# Minibinder variants against a bacterial UmuC domain-containing protein

Target, a bacterial UmuC domain-containing protein: MDNTQKYAVIDLKSFYASVECILRKLDPLNTNLVVADESRTEKTICLAVSPALRSYNISGRLRLFELIQKVKTINYERLKIAKYFSAKSYNHLELINNPNLELDYIVAKPRMSTYIDYSSKISVFI

Starting binder: QSPFEIFINAARAGGLTEAELKRLFLQGADEVMEMFHQESDESEANPDGDEALEAELERRKIEAFRMNDLMLTVYLKALAEIAKANQ

Predicted complex (target, then binder):
Amino acid sequence: MDNTQKYAVIDLKSFYASVECILRKLDPLNTNLVVADESRTEKTICLAVSPALRSYNISGRLRLFELIQKVKTINYERLKIAKYFSAKSYNHLELINNPNLELDYIVAKPRMSTYIDYSSKISVFI
Amino acid sequence: QSPFEIFINAARAGGLTEAELKRLFLQGADEVMEMFHQESDESEANPDGDEALEAELERRKIEAFRMNDLMLTVYLKALAEIAKANQ
């Protein structure tokens, strides 16, 4: 395996979330992002959860309301240490270096044909 | 055969163009997304937290994720084979 196949190591639980990061010109490894249709019920399934967001002990296979509750719990614990938040961030590197940032995340609406079109572009580059 | 099974079988057999592979994948993905939507809607309608229903919905959620993972795995492998054949 050489460097031209680095896309093959992306975890399937995070694949669609990684594509959404890339299309937004964000770092797929350090961006908090979830793929879910928030316009549906909060019981809706998160189709994908980015690796950065999962690093907070958040499952890659959860309902949107469960994610909302876990993030609230995480921020409650962060606030006990920080005493206040100065801003929100979905950037994992910023969050680990500044305890005064509230953990936030991007919610991307699912678009399956886009993900498949992007996967074809990856294969062409390999 | 369901759209999922049609895609899996056709992709494993080989001989598809990239356009045919994508089209069949999306038809199977529509089936999987419908499973997710049905599961979520039934969970929303379960206000009493019936344990047997919640266990069944969890099983369906796990199955839908398994199907999606398999479809993506099979798709990426088939796409790589098409690329190799076009060298």
């Amino acid at each position: 395996m050489d460097n031209t196949q680095k896309y093959a190591v992306i975890d399937l639980k995070s694949f669609y979330a990684s594509v959404e990061c890339i299309l937004r010109k964000l770092d797929p490894l350090n961006t908090n992002l979830v793929v879910a249709d928030e316009s549906r019920t909060e019981k809706t399934i998160c189709l994908a959860v980015s690796p950065a967001l999962r690093s907070y002990n958040i499952s890659g296979r959860l309902r949107l309301f469960e994610l909302i509750q876990k993030v609230k719990t995480i921020n409650y614990e962060r606030l006990k240490i920080a005493k206040y938040f100065s801003a929100k961030s979905y950037n994992h590197l910023e969050l680990i270096n500044n305890p005064n940032l509230e953990l936030d995340y991007i919610v991307a609406k699912p678009r399956m044909s886009t993900y498949i079109d992007y996967s074809s572009k990856i294969s062409v580059f390999i | 055969q369901s759209p999922f099974e049609i895609f899996i079988n056709a992709a494993r057999a080989g001989g598809l163009t990239e356009a045919e592979l994508k089209r069949l994948f999306l038809q199977g993905a529509d089936e999987v997304m419908e499973m997710f939507h049905q599961e979520s809607d039934e969970s929303e309608a379960n206000p009493d937290g019936d344990e047997a229903l919640e266990a069944e919905l969890e099983r369906r959620k796990i199955e839908a994720f398994r199907m999606n993972d398999l479809m993506l795995t099979v798709y990426l492998k088939a796409l790589a084979e098409i690329a190799k054949a076009n060298q």

All structures and binding outcomes here were computed predictions, with no measurements behind them.

## Round 1: N46D+Y75F

Predicted affinity for N46D+Y75F fell far below that of the start. The binder's Y75, on helix 3, had rested against target I116 and hydrogen-bonded to S120. Phenylalanine touched target I116 and S119 but lacked the bonding hydroxyl, and the binder shifted. Binder loop position 46 made no steady contact either way, though its edit could not be cleared of blame.

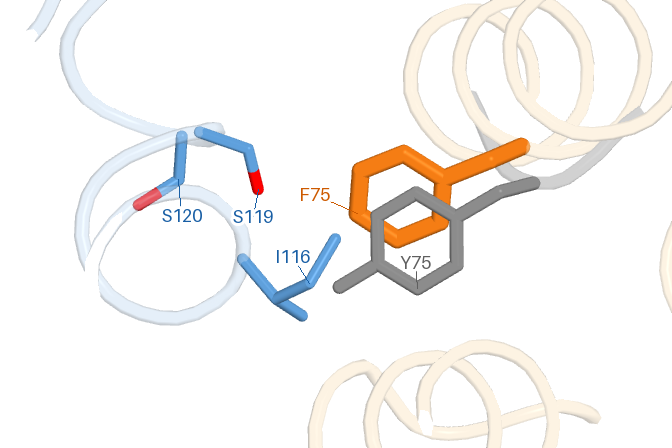
Y75F, with the old side chain gray, the new one orange, and target I116, S119 and S120 blue. The close-ups each come from a single predicted structure, whose polar contacts are dashed; some don't hold up in repeat predictions, and the text doesn't count them.

## Round 2: S40E

With S40E, the binder was predicted to hold the target less tightly. On helix 2, the serine had hydrogen-bonded to the backbone of target K43. Glutamate instead formed a salt bridge with target R40 and hydrogen bonds to T44 and the I45 backbone, while binder L26 left target M112. These richer local contacts did not explain the decline.

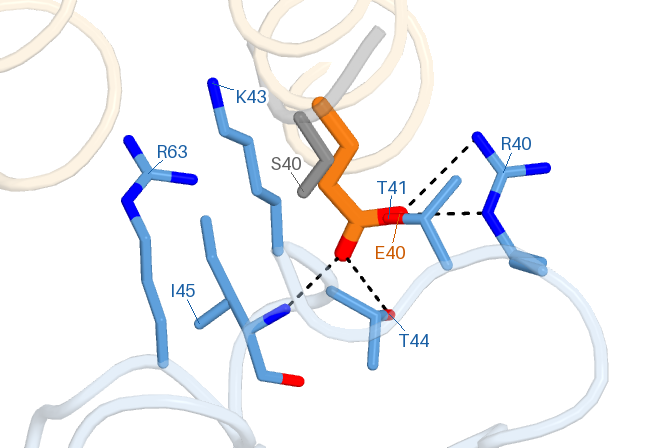
S40E beside target R40, K43, T44 and I45.

## Round 3: N68M+L72A

If tested, N68M+L72A would be expected to trail the running best, still the start. Methionine stayed against target Y16 but gave up the asparagine's hydrogen bond. Binder L72 had nestled among target L12, F15 and Y16, whereas alanine only grazed L12 and Y16. Either loss could have mattered.

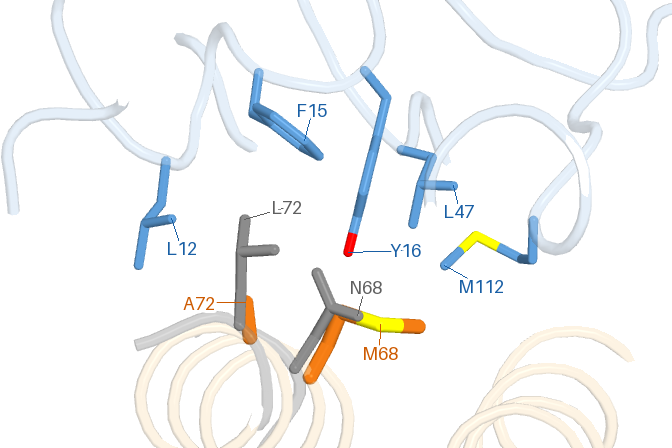
N68M+L72A near target L12, F15 and Y16.

## Round 4: F65R+L79Y

The F65R+L79Y variant was predicted to bind far less avidly than the running best. Binder F65 had lain against target I45 and R61, and binder L79 against target S123. The variant could not be placed reliably, so repulsion between the new arginine and target R61 remained a conjecture.

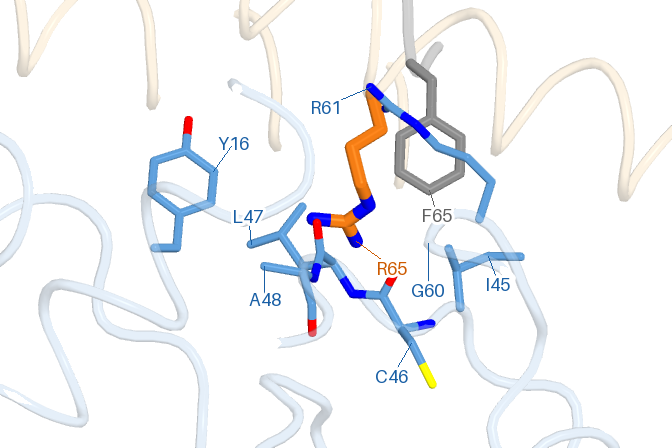
F65R laid onto the earlier pose, near target I45 and R61.

## Round 5: E39R+D41S

Taken as a pair, E39R+D41S strongly disfavored computed binding. Binder E39 and D41 had formed salt bridges with target R63 and R40, respectively, and neither replacement found a steady partner. Losing that charge pairing was the likely cost, with each edit's share unknown.

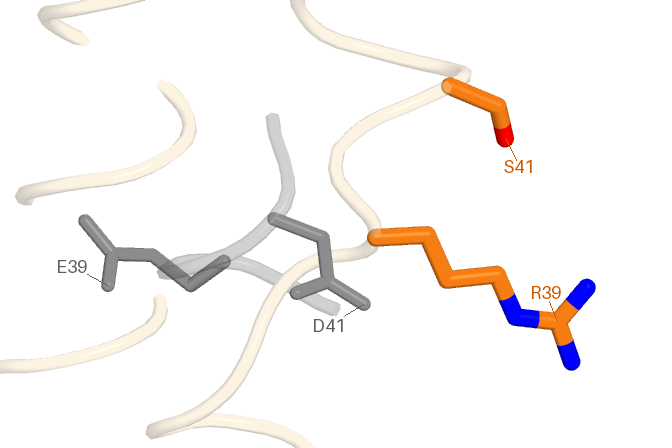
E39R+D41S, with the old binder laid onto the new pose and no target residue close enough to draw.

## Round 6: Y75W

Predicted affinity improved with Y75W, which became the running best. Tryptophan kept the contact with target I116 and hydrogen-bonded to S119 instead of S120, while binder K22 gained a hydrogen bond to target S113. The indole probably suited this helical surface by combining a broad nonpolar face with a hydrogen-bond donor.

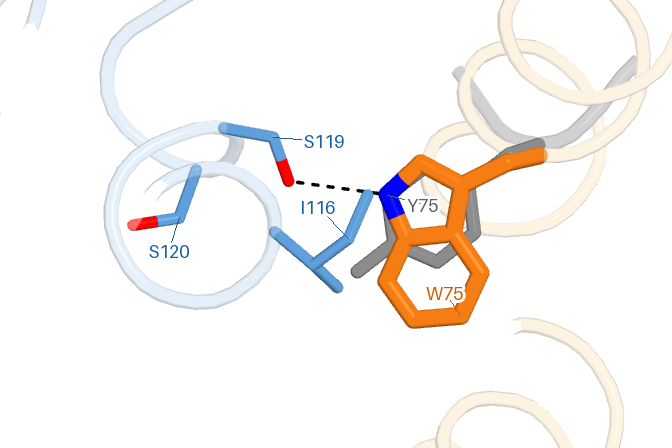
Y75W beside target I116, S119 and S120.

## Round 7: K22V

With K22V, the modelled binder held the target far less tightly. The lysine had lain along target S113 and I116, hydrogen-bonding to S113 and pairing with D117. Valine had neither the reach nor the charge for that role, which may be why no dependable binding arrangement emerged.

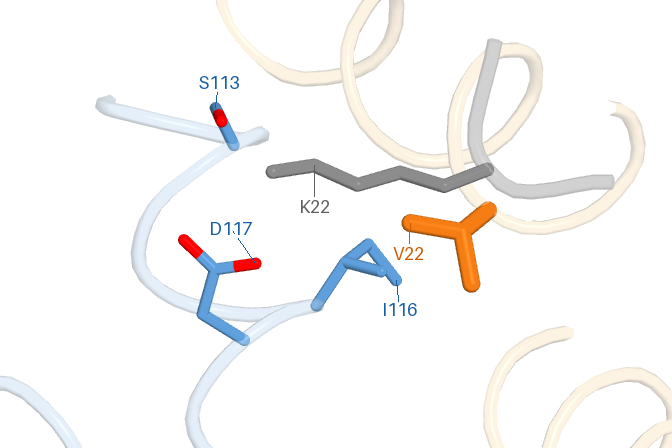
K22V superimposed on the earlier pose, with target S113, I116 and D117.

## Round 8: E39Q+F65T

In a test, E39Q+F65T would be expected to finish far behind the running best. Glutamine touched target I45 but lost the salt bridge to R63. Threonine kept the phenylalanine's contact with target R61 but not with I45, and the binder moved. Both the lost charge and the lost ring were plausible causes.

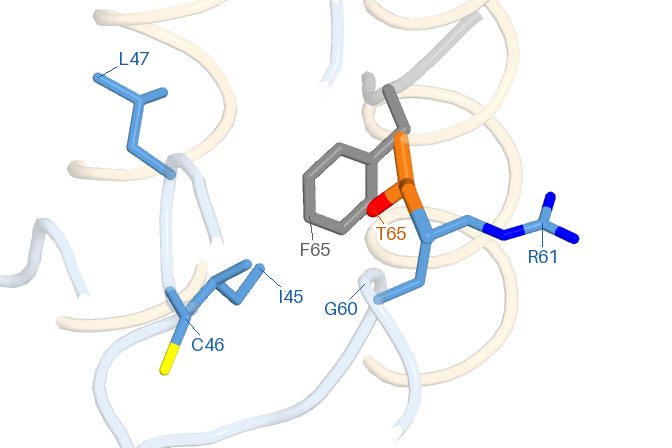
F65T near target I45, C46 and R61.

## Round 9: S40D+L76F

The S40D+L76F variant was computed to bind much less avidly than the running best. Binder S40 had rested on target K43, and binder L76 had only brushed target I10 and S119. With no trustworthy complex for the variant, contacts could not show which edit did the harm.

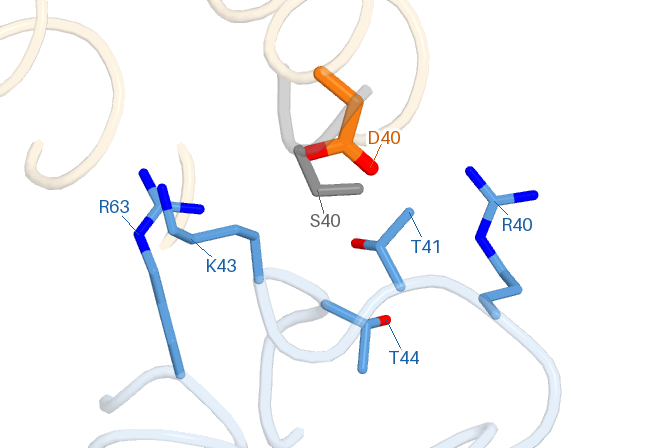
S40D laid onto the earlier pose, near target R40, K43 and T44.

## Round 10: S40E+E44Y

Taken together, S40E+E44Y favored predicted binding, and both joined Y75W in the running best. Where serine had simply touched target K43, glutamate also paired with R40 and hydrogen-bonded to T44 and the I45 backbone. Tyrosine extended the contact at binder position 44 from target T41 to K43 as well. Since S40E alone had hurt the start, its value apparently depended on context, perhaps binder Y44 or W75.

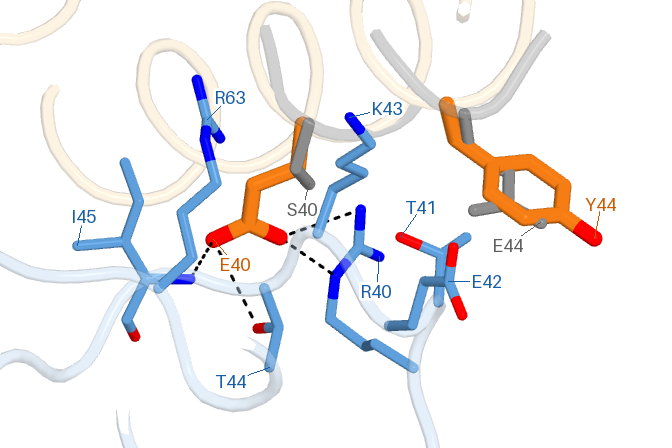
S40E+E44Y with target R40, T41, K43, T44 and I45.

## Round 11: F25R+W75K

Predicted affinity for F25R+W75K dropped sharply. Both of the binder's rings had leaned on target I116, and without them no convincing placement was found. Two positive charges were probably poor company for that nonpolar side chain, although neither edit was tried alone.

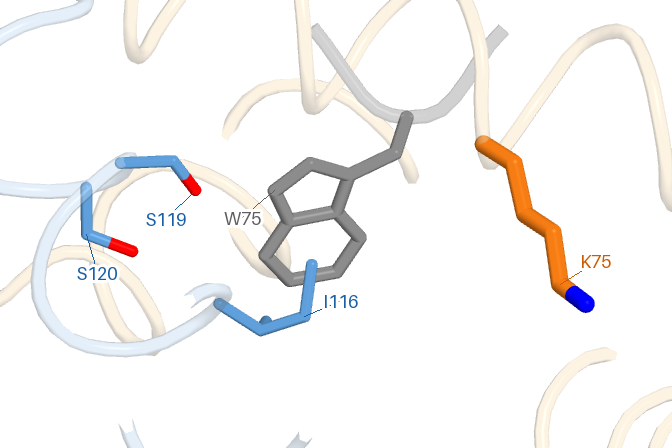
W75K superimposed on the earlier pose, with target I116, S119 and S120.

## Round 12: Y44E+F65Y

With Y44E+F65Y, the binder was predicted to hold on about as tightly, and the running best stood. Glutamate traded the tyrosine's packing against target T41 and K43 for a hydrogen bond to T41. Binder Y65 preserved the ring contacts with target I45 and R61 and added a hydrogen bond to the C46 backbone. The edits may have been individually neutral or may have cancelled.

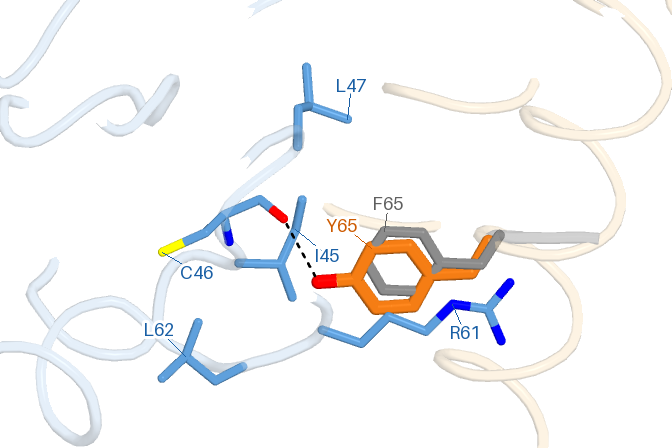
F65Y beside target I45, C46 and R61.

## Round 13: D69E+L72T

If tested, D69E+L72T would be expected to come out roughly level with the running best, and it was not kept. Glutamate retained the salt bridge to target R61 but left L12. Threonine also left target L12, stayed on F15 and hydrogen-bonded to Y16, possibly making up for the leucine's wider coverage.

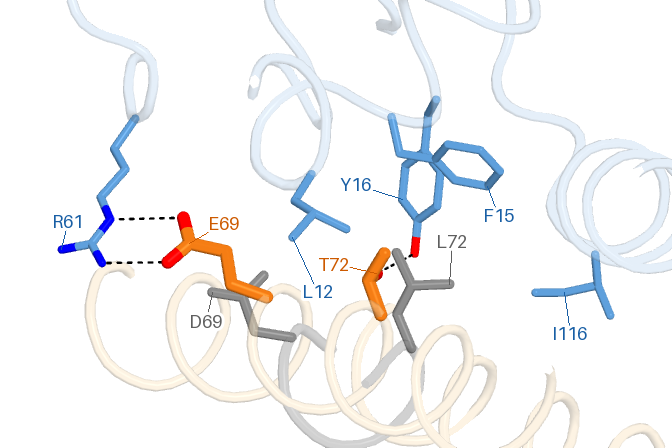
D69E+L72T with target L12, F15, Y16 and R61.

## Round 14: E40H+D69V

The E40H+D69V variant was predicted to bind far less avidly than the running best. The edits removed the acids that had paired with target R40 and R61, respectively. That was a reasonable explanation, but the modelled complex was too uncertain to reveal any new contacts.

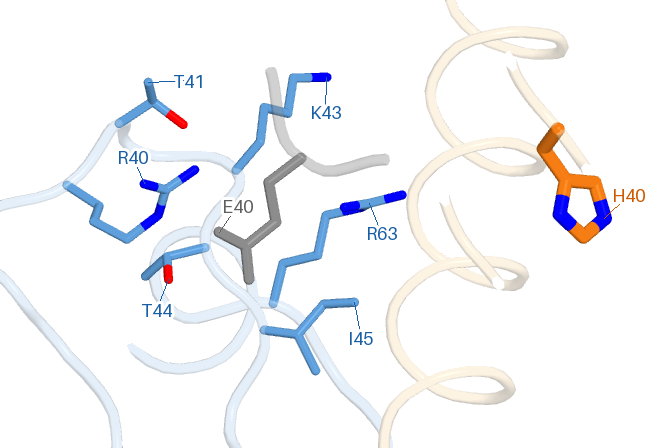
E40H laid onto the earlier pose, near target R40, T44 and I45.

## Round 15: R66D+L76F

As a pair, R66D+L76F favored computed binding and was carried forward. Binder R66 had lacked a steady partner, whereas aspartate formed a salt bridge with target R61. Binder L76 had only skimmed target S119, whereas phenylalanine settled against L12, F15 and S119. Better charge matching, fuller packing or both could have helped. L76F had also been part of the poor round 9 variant, so its accompanying edits evidently mattered.

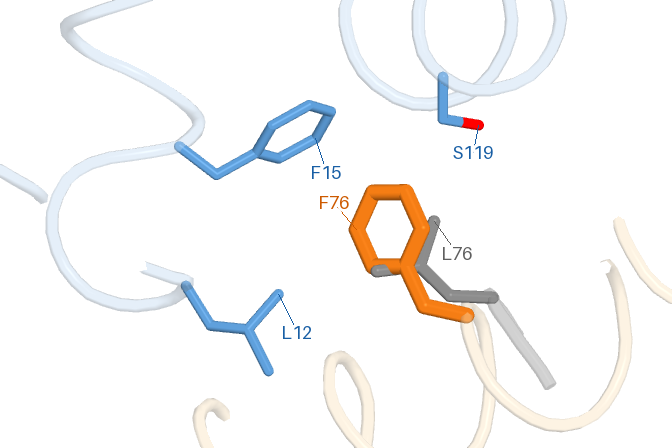
L76F beside target L12, F15 and S119.

## Round 16: E40L

Predicted affinity for E40L was severely compromised, and the binder's position became uncertain. Leucine could supply neither the glutamate's salt bridge to target R40 nor its hydrogen bonds to T44 and the I45 backbone. This single edit suggested that the target loop needed a polar partner here.

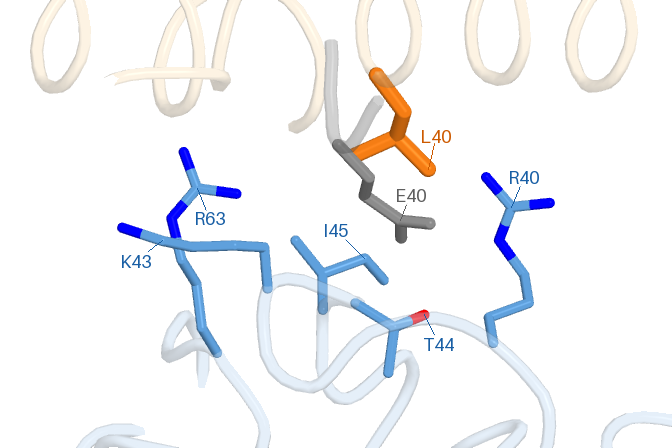
E40L superimposed on the earlier pose, with target R40, K43, T44 and I45.

## The resulting design and the target's preferences

The overall best carried S40E+E44Y+R66D+Y75W+L76F. It was predicted to bind far better than the start, with a confidently modelled interface.

Final binder: QSPFEIFINAARAGGLTEAELKRLFLQGADEVMEMFHQEEDESYANPDGDEALEAELERRKIEAFDMNDLMLTVWFKALAEIAKANQ

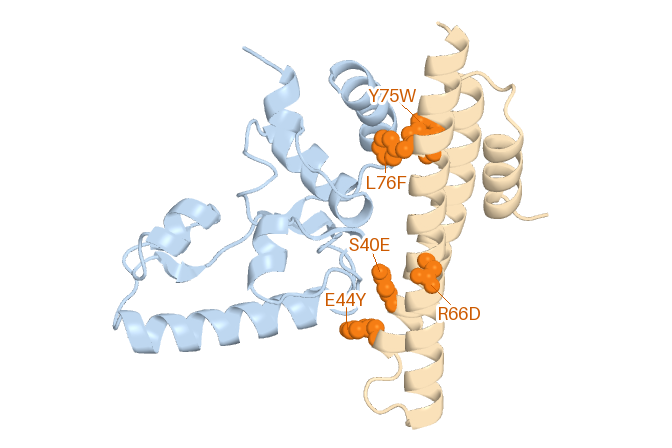
The whole final complex, with the target pale blue, the binder pale orange and side chains that differ from the start as orange spheres.

The predictions favored acids facing the target's loop arginines: binder E39 opposite target R63, binder E40 and D41 opposite target R40, and binder D66 and D69 opposite target R61. Binder E40 was conditional, unfavorable in the start but much preferred to leucine in the final design. The target's D117 called for the opposite charge, supplied by the long side chain of binder K22.

They also favored aromatic rings over the nonpolar patches: binder F25 and W75 on target I116, binder F76 beside L72 on target L12 and F15, and phenylalanine or tyrosine at binder position 65 on target I45. Tryptophan at 75, which also hydrogen-bonded to target S119, was the only gain isolated by a single edit.

The clearest things to avoid were valine at binder position 22 and leucine at 40. Paired edits also argued, with less certain attribution, against removing the binder's arginine-facing acids, putting positive charges at its positions 25, 65 or 75, and shrinking its L72 to alanine.